# Zinc finger domain-containing protein from Streptomyces: a nanobody examined edit by edit

Target, zinc finger domain-containing protein (Streptomyces), numbered in order along the chain: MTSRAQLRLPQIEMRCSWCQASPGDPCTNQRGNRARRTDTHTARRDLWVIATTACPDCQAPAGTGCSAANGLPLTGVHPQREKSAADEHARAVEESSRNVQGRAERPR

Starting binder, a nanobody, numbered in order along the chain: QVQLAESGGGLVQPGGSLRLSCSASGGFSFINSMGWYRQAPGKQRELVASIDMDDDSNTNYADSVKGRFTISRDNVEKRVYLEMNNLKPEDTAVYYCNARRFGVDYWGQGTQVTVSS

Folding the sequences together gives this model.
Amino acid sequence: MTSRAQLRLPQIEMRCSWCQASPGDPCTNQRGNRARRTDTHTARRDLWVIATTACPDCQAPAGTGCSAANGLPLTGVHPQREKSAADEHARAVEESSRNVQGRAERPR
Amino acid sequence: QVQLAESGGGLVQPGGSLRLSCSASGGFSFINSMGWYRQAPGKQRELVASIDMDDDSNTNYADSVKGRFTISRDNVEKRVYLEMNNLKPEDTAVYYCNARRFGVDYWGQGTQVTVSS
């Protein structure tokens, strides 16, 4: 379990398509010898957003990337989808915290 | 929200076998891993087996069950199975399905496994 002093970004649990960092590992430069300590590549965050929730703007379901108004694939994600993913994650974390009973390492 | 449903527990004699099943539902597209934990009365919950839900399907087993238990998965249905062979009285516990998604653990309600003469 990570200490409370460390910031943990949910997209860290995805493989980064830009730098190929494994789930749980920080993003690096493409040679793999310098770690990013406070953020991730945008591609990694976008993958997490897409995997987390449907888009309220373009109606793409979870797991499917956003479409632009002309029907072509959008580079990145709609801002409202990013907000929706952040909100869903925050709720999941909050609910998990309420189910703390018996949680020495993982509850129950 | 990920919801988990377990089945397959019960009473079995030593040396017997059971197969646990767990399915995940809730409108999601991605789960990082699924697995099984167990808890006997007065003991801490412990990992039994886990399997990554990615292309590599890496598994992890508690030492006490290696060679006797096998975890497997169905990617399409988001379901995992635990084949438990050569069961022993010390395997008696409530078994909980677990799913991990973006750093959050989800738990089933548990299914009792009792190994007794």

The structures and binding outcomes below are computed from predicted interfaces; nothing here has been measured.

## 1. G103R

Could G103R, an edit in the binder's CDR3 loop, weaken the interaction with the target?

Result: Yes, it likely weakens it. The working design keeps G103.

G103 has only a slight contact with the target's E13. R103 reaches much more: it packs against the target's R8, P10, I12 and E13, its side chain hydrogen-bonds to the backbone of L7, and its own backbone bonds to E13. The binder's R100 also gains a salt bridge with E13, while S29 loses its packing on A62. More contacts, then, yet a poorer prediction. One possible reason is that R103 brings positive charge close to the target's R8, which is also positive.

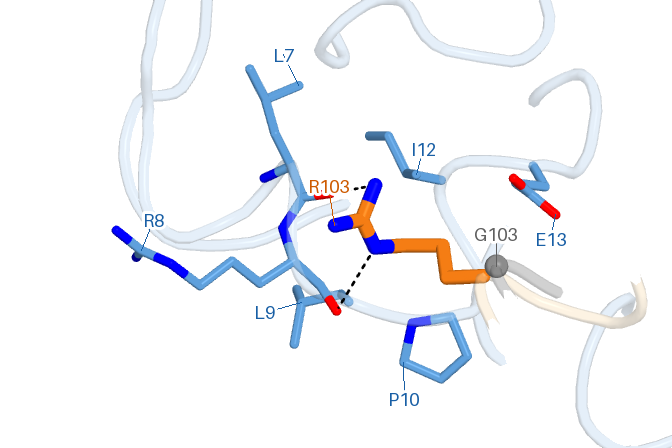
Close-up of G103R with the target's L7, R8, L9, P10, I12 and E13; the old side chain is gray, the new one orange and the target's residues blue. Only one of the repeated predictions is pictured each time, with dashes for its possible hydrogen bonds; the text goes by what most predictions agree on, which may be fewer bonds.

## 2. G103E

Can you tell me, please, whether binding to the target gets worse or better with the G103E variant, which puts a negative charge at the same CDR3 position?

Result: Worse, most likely, and by a wide margin. G103 stays.

The slight contact between G103 and the target's E13 is not replaced by anything dependable, because the model finds no trustworthy placement for this variant. Like charge may be the trouble again, this time between E103 and the target's E13.

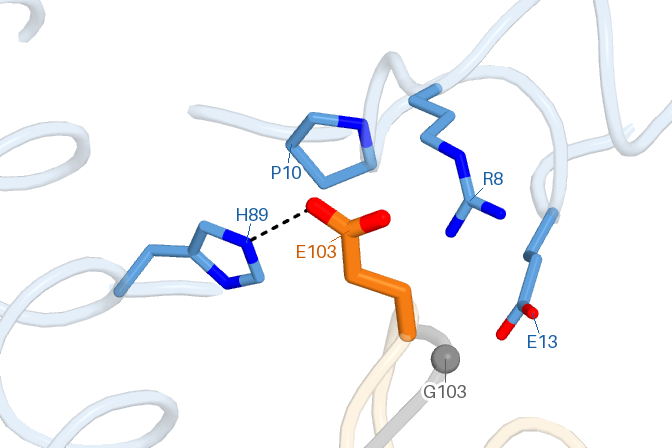
Close-up of G103E with the target's R8, P10, E13 and H89.

## 3. S29A

Does the S29A variant, edited in the binder's CDR1, hold on to the target more tightly?

Result: Seemingly not; its predicted grip stays similar. S29 is kept.

The side chain of S29 hydrogen-bonds to the backbone of the target's A51 and packs on A62. Alanine cannot make that bond, but A29 still packs on A62, and the neighbouring F30 now packs on A51. The new nonpolar contact may offset the lost polar one.

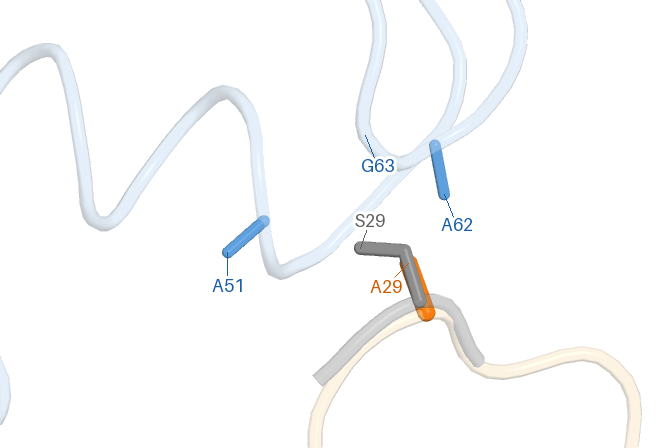
Close-up of S29A with the target's A51, A62 and G63.

## 4. G103L

Explain how G103L, a nonpolar edit in CDR3, changes binding to the target.

Result: It is predicted to boost binding. L103 joins the working design.

L103 packs on the target's R8, P10, I12 and E13, and its backbone hydrogen-bonds to E13. R103 made those same contacts and still fared worse, so contact alone does not decide the matter. Leucine's advantage may be that it covers this patch without adding charge. Elsewhere in the binder, F30 now packs on the target's A51, N32 packs on E13, and R101 forms a salt bridge with E88.

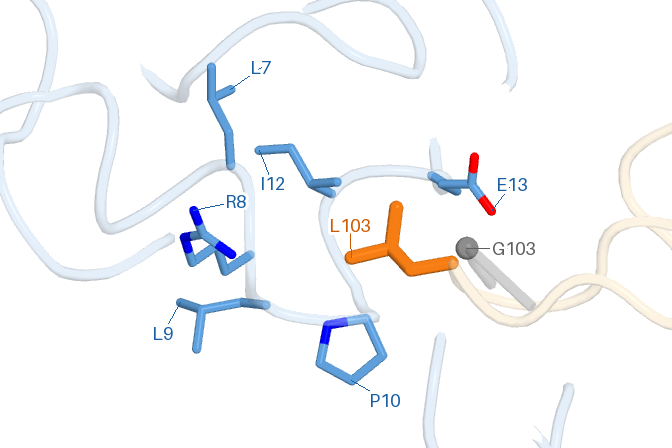
Close-up of G103L with the target's L7, R8, L9, P10, I12 and E13.

## 5. F102G/Y106I

Could F102G/Y106I, two edits in CDR3, weaken the interaction with the target?

Result: Yes, it likely weakens it severely. F102 and Y106 remain.

In the working design, F102 packs on the target's P10, M14, W48 and A51, and its backbone bonds to E13. Y106 only grazes A92. The variant yields no dependable pose. Glycine has no side chain to fill the space of the aromatic ring, which may matter here, but the two edits came together and neither can be blamed alone.

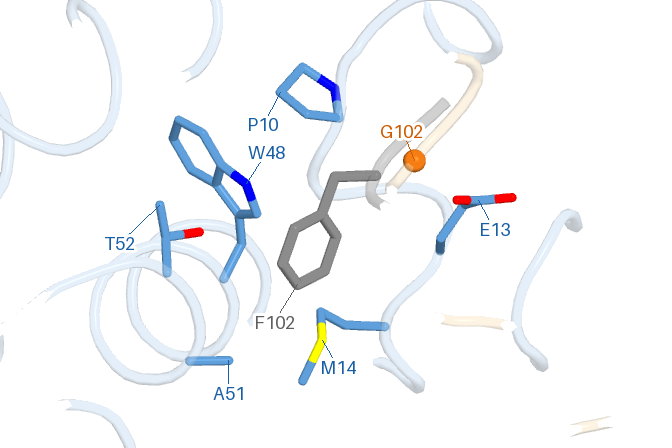
Close-up of F102G, laid onto the earlier design's pose, with the target's P10, E13, M14, W48, A51 and T52.

## 6. N32L

Can you tell me, please, whether binding to the target gets worse or better with the N32L variant, edited in CDR1?

Result: Better, most likely. L32 joins the working design, alongside L103.

The side chain of N32 hydrogen-bonds to the backbone of the target's E13 and also packs on that residue. L32 keeps only the packing. F30 moves its packing from A51 to E13, and R101 loses both its bond to the backbone of T52 and its salt bridge with E88. On paper that is more lost than gained, so the contacts do not explain the improvement.

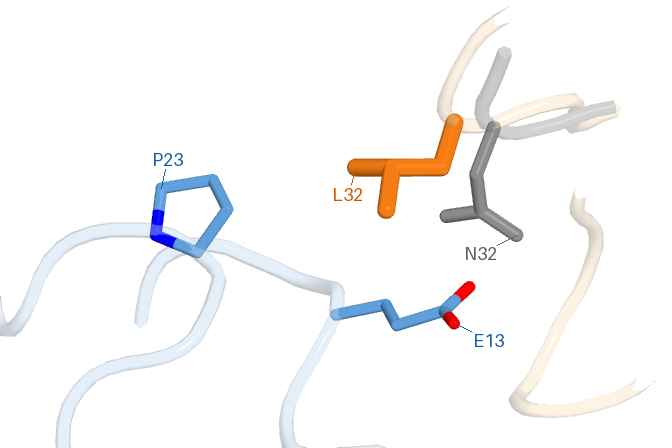
Close-up of N32L with the target's E13 and P23.

## 7. D55E

Does the D55E variant, edited in CDR2, hold on to the target more tightly?

Result: Seemingly not; its predicted grip stays similar. D55 is kept.

Neither D55 nor E55 makes a steady contact with the target. The edit lengthens the side chain but preserves its negative charge, and with nothing in reach, little change is to be expected.

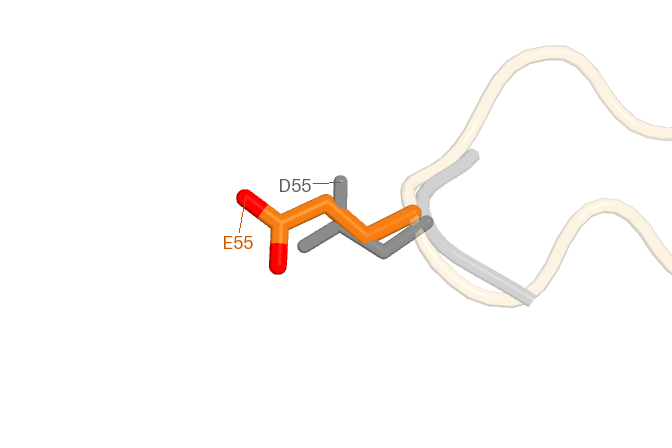
Close-up of D55E, with no target residue close enough to be drawn.

## 8. R100K/F102V

Explain how R100K/F102V, a pair of CDR3 edits, changes binding to the target.

Result: It is predicted to erode binding heavily. R100 and F102 stay.

R100 has a salt bridge with the target's E13, while F102 packs on P10, M14, W48 and A51 and bonds to E13 through its backbone. With both replaced, no reliable pose emerges. Lysine keeps the positive charge, whereas valine is smaller than phenylalanine and not aromatic. That makes F102V a reasonable suspect, though this pair cannot prove it.

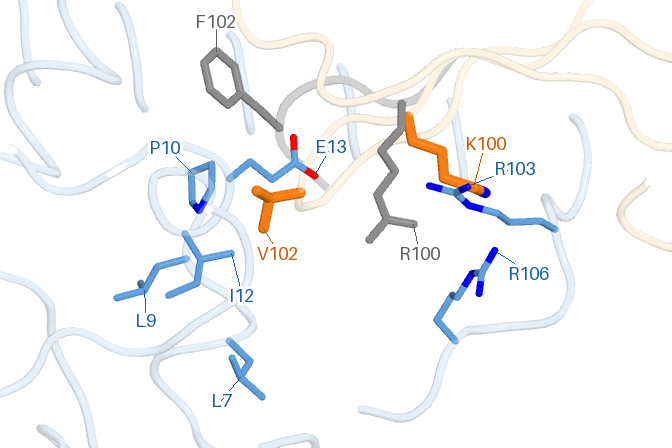
Close-up of F102V and R100K, laid onto the earlier design's pose, with the target's L7, L9, P10, I12, E13, R103 and R106.

## 9. D54Y/D55E

Could D54Y/D55E, two neighbouring edits in CDR2, weaken the interaction with the target?

Result: Unlikely; it should strengthen it. Y54 and E55 both join the working design.

Neither aspartate has a steady contact. Y54 packs on the target's M14 and P23, and its side chain hydrogen-bonds to the backbone of R15. E55 packs on R15 and P23 and forms a salt bridge with R15, a natural match of opposite charges. One less welcome change is that the binder's R45 now lies near the target's R103, which carries the same charge. D55E alone changed little, so the gain seems to need Y54, but D54Y is not isolated here.

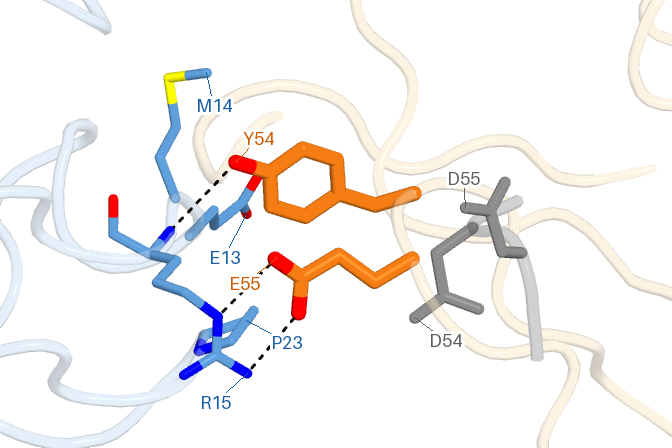
Close-up of D54Y and D55E with the target's E13, M14, R15 and P23.

## 10. S29G/L103F

Can you tell me, please, whether binding to the target gets worse or better with the S29G/L103F variant, which edits CDR1 and CDR3 together?

Result: Worse, most likely, and by a large margin. S29 and L103 stay.

S29 hydrogen-bonds through its side chain to the backbone of the target's A51. L103 packs on R8, L9, P10 and E13, with a backbone bond to E13. No dependable pose survives the double edit. Phenylalanine is bulkier than leucine and may not fit the same space, but S29G could also contribute.

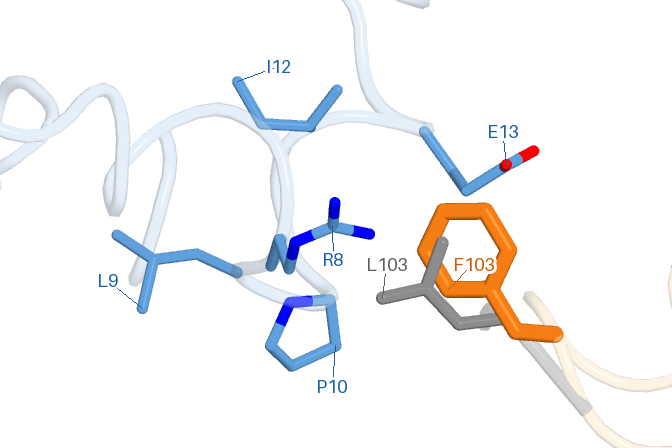
Close-up of L103F with the target's R8, L9, P10, I12 and E13.

## 11. Y54M

Does the Y54M variant, edited in CDR2, hold on to the target more tightly?

Result: Seemingly not; its predicted grip loosens. Y54 is kept.

Y54 packs on the target's M14 and P23 and hydrogen-bonds to the backbone of R15. M54 makes no steady contact, and its neighbour E55 stops packing on R15 and P23. A new bond from the backbone of the binder's G108 to the target's R103 does not make up for this. Methionine has neither tyrosine's ring nor its hydroxyl, which probably accounts for the loss.

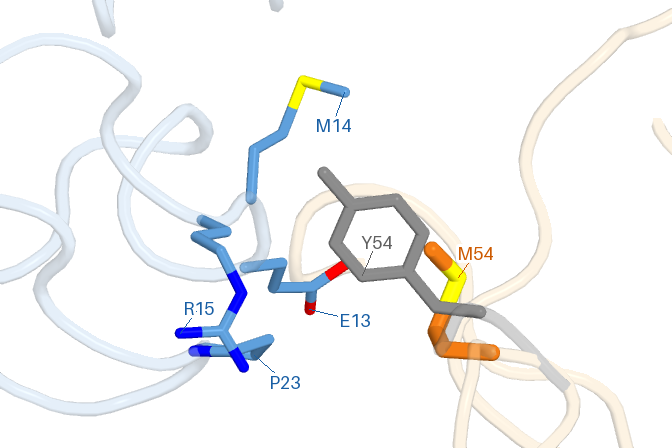
Close-up of Y54M with the target's E13, M14, R15 and P23.

## 12. R101L

Explain how R101L, an edit in CDR3, changes binding to the target.

Result: It is predicted to erode binding drastically. R101 stays.

The side chain of R101 hydrogen-bonds to the backbone of the target's A51. Leucine's nonpolar side chain cannot do so, and the model offers no trustworthy pose. The lost polar contact is the likeliest reason.

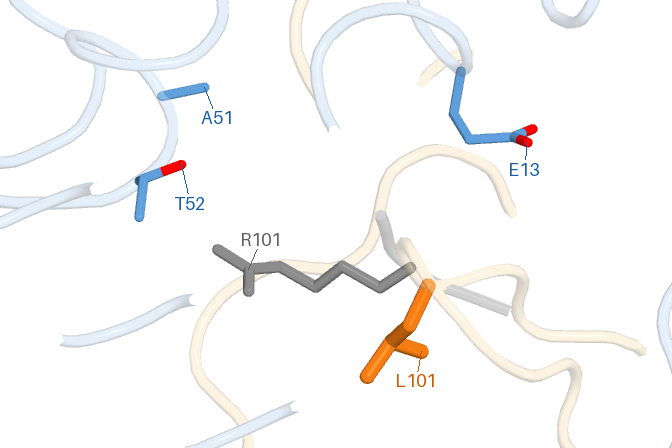
Close-up of R101L with the target's E13, A51 and T52.

## 13. D105Q/Y106S

Could D105Q/Y106S, two edits near the end of CDR3, weaken the interaction with the target?

Result: Yes, it likely weakens it greatly. D105 and Y106 remain.

Both residues have only marginal contacts, D105 with the target's S96 and Y106 with A92. The variant has no reliable pose. Such slight contacts do not explain so large a drop, and the two edits cannot be told apart.

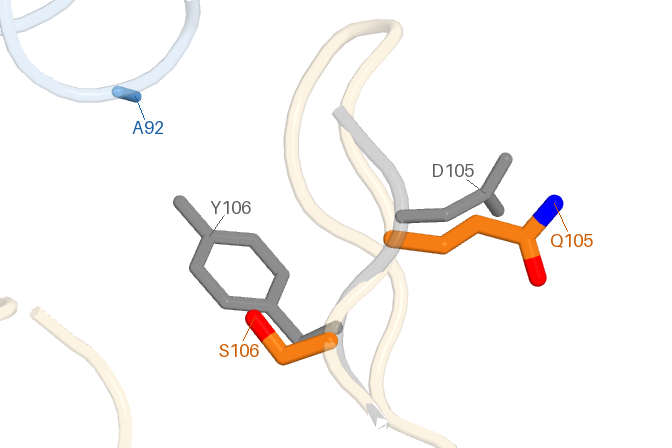
Close-up of D105Q and Y106S with the target's A92.

## 14. V104S

Can you tell me, please, whether binding to the target gets worse or better with the V104S variant, edited in CDR3?

Result: Worse, most likely, and by a great deal. V104 is kept.

V104 packs on the target's A92 and V93, a nonpolar side chain against nonpolar neighbours. Serine is polar and a poorer partner for them, which may be why no convincing pose is found.

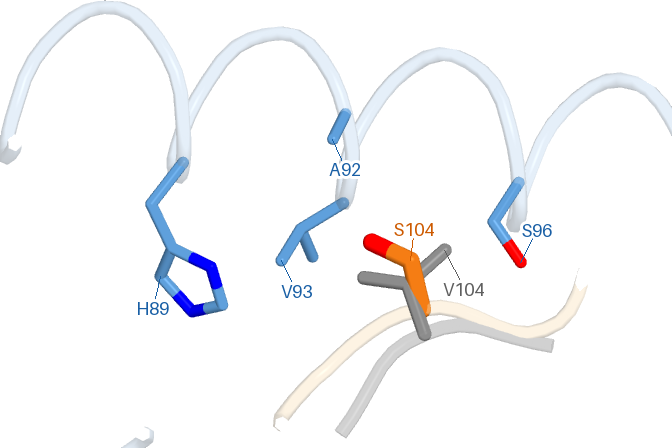
Close-up of V104S, laid onto the earlier design's pose, with the target's H89, A92, V93 and S96.

## 15. R100H/F102M

Does the R100H/F102M variant, with two CDR3 edits, hold on to the target more tightly?

Result: Seemingly not; its predicted grip loosens badly. R100 and F102 stay.

Here the binder shifts on the target. H100 hydrogen-bonds to E13, where R100 packed. M102 keeps the backbone bond to E13 and the packing on M14 and W48, but loses P10 and A51. Further away, Q1 leaves A92, F30 trades E13 for A51, and Y54 loses its bond to the backbone of R15. D105 gains a backbone bond to S96. The loss may come from methionine filling the aromatic ring's place poorly, but this pair does not settle which edit matters.

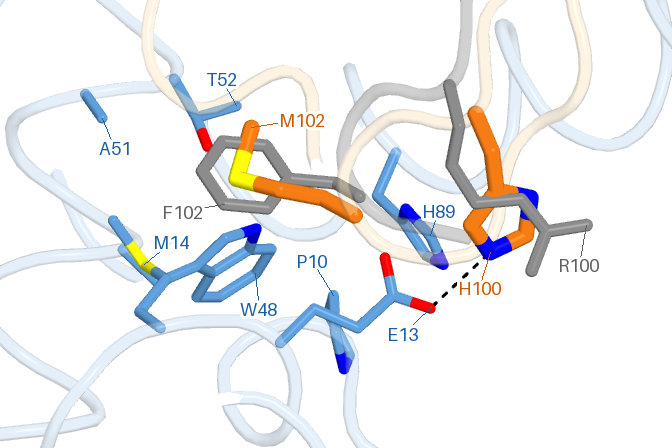
Close-up of F102M and R100H with the target's P10, E13, M14, W48, A51, T52 and H89.

## 16. F102M

Explain how F102M, this time on its own in CDR3, changes binding to the target.

Result: It is predicted to erode binding very strongly. F102 stays.

With R100 intact, the variant still has no dependable pose, so F102M is enough by itself to spoil the prediction. Methionine is nonpolar too, which suggests that the aromatic ring matters here, not just greasiness.

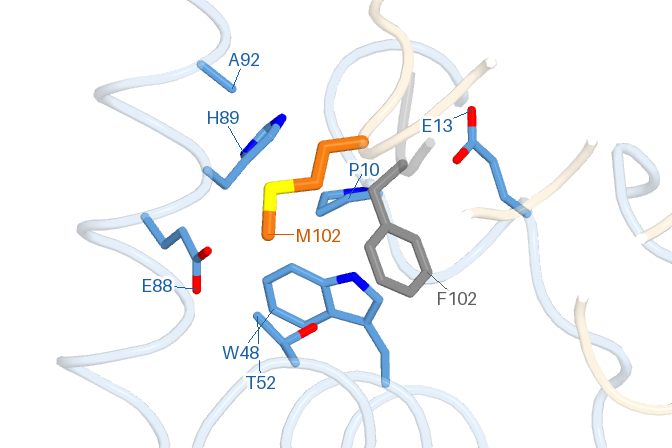
Close-up of F102M with the target's P10, E13, W48, T52, E88, H89 and A92.

## 17. F102W/L103R

Could F102W/L103R, two adjacent CDR3 edits, weaken the interaction with the target?

Result: Yes, it likely weakens it profoundly. F102 and L103 stay.

No reliable pose remains. Tryptophan is aromatic but larger than phenylalanine, and R103 returns positive charge to the neighbourhood of the target's R8. Either could be at fault, and the pair does not say which.

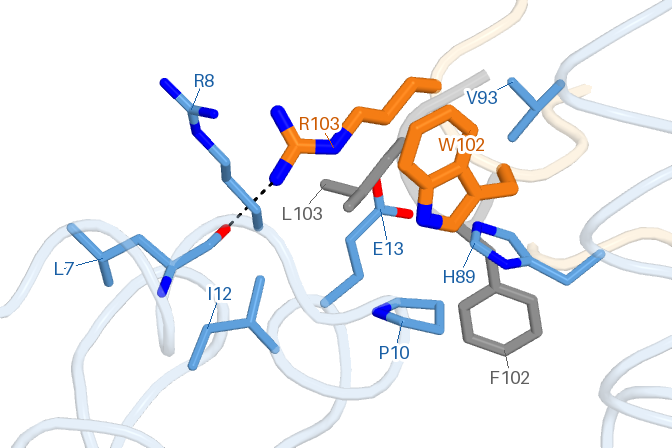
Close-up of F102W and L103R with the target's L7, R8, P10, I12, E13, H89 and V93.

## The final design

The best design carries N32L, D54Y, D55E and G103L, and is predicted to bind far better than the starting one.

Final binder: QVQLAESGGGLVQPGGSLRLSCSASGGFSFILSMGWYRQAPGKQRELVASIDMYEDSNTNYADSVKGRFTISRDNVEKRVYLEMNNLKPEDTAVYYCNARRFLVDYWGQGTQVTVSS

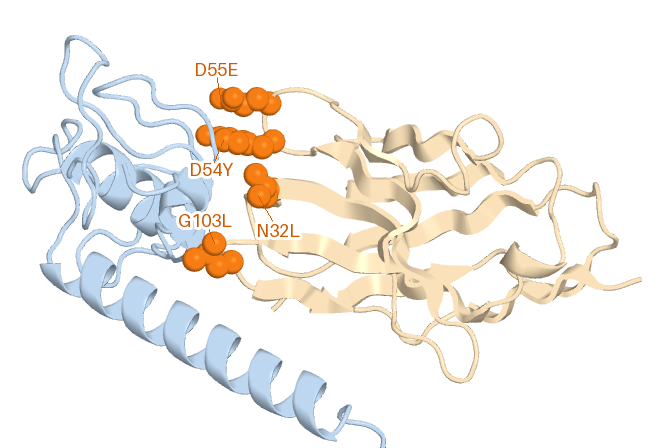
The whole final complex, with the target in pale blue, the binder in pale orange and the side chains that differ from the start as orange spheres.

## What this target wants from a binder

The predictions favor a binder whose CDR3 carries the centre of the interface. Position 102 wants phenylalanine, set among the target's P10, M14, W48 and A51; methionine alone is predicted to fail there, and glycine, valine and tryptophan fared badly in company with other edits. Position 103 favors leucine, which is nonpolar and uncharged. Avoid arginine and glutamate there, and treat phenylalanine with caution, since it was tried only alongside S29G. Position 104 wants a nonpolar side chain such as valine against A92 and V93, not serine.

Position 101 calls for arginine, which can bond to the backbone of A51; leucine cannot. Arginine at 100 sits well beside the negative E13, but its replacements always came with a change at 102, so its own weight is unknown. D105 and Y106 are best left alone, for reasons the contacts do not reveal.

Around this core, CDR1 favors leucine over asparagine at 32, and tolerates serine or alanine at 29. In CDR2, tyrosine at 54 suits M14, P23 and R15 better than methionine does. Glutamate at 55 pairs with the positive R15, but appears useful only with tyrosine beside it.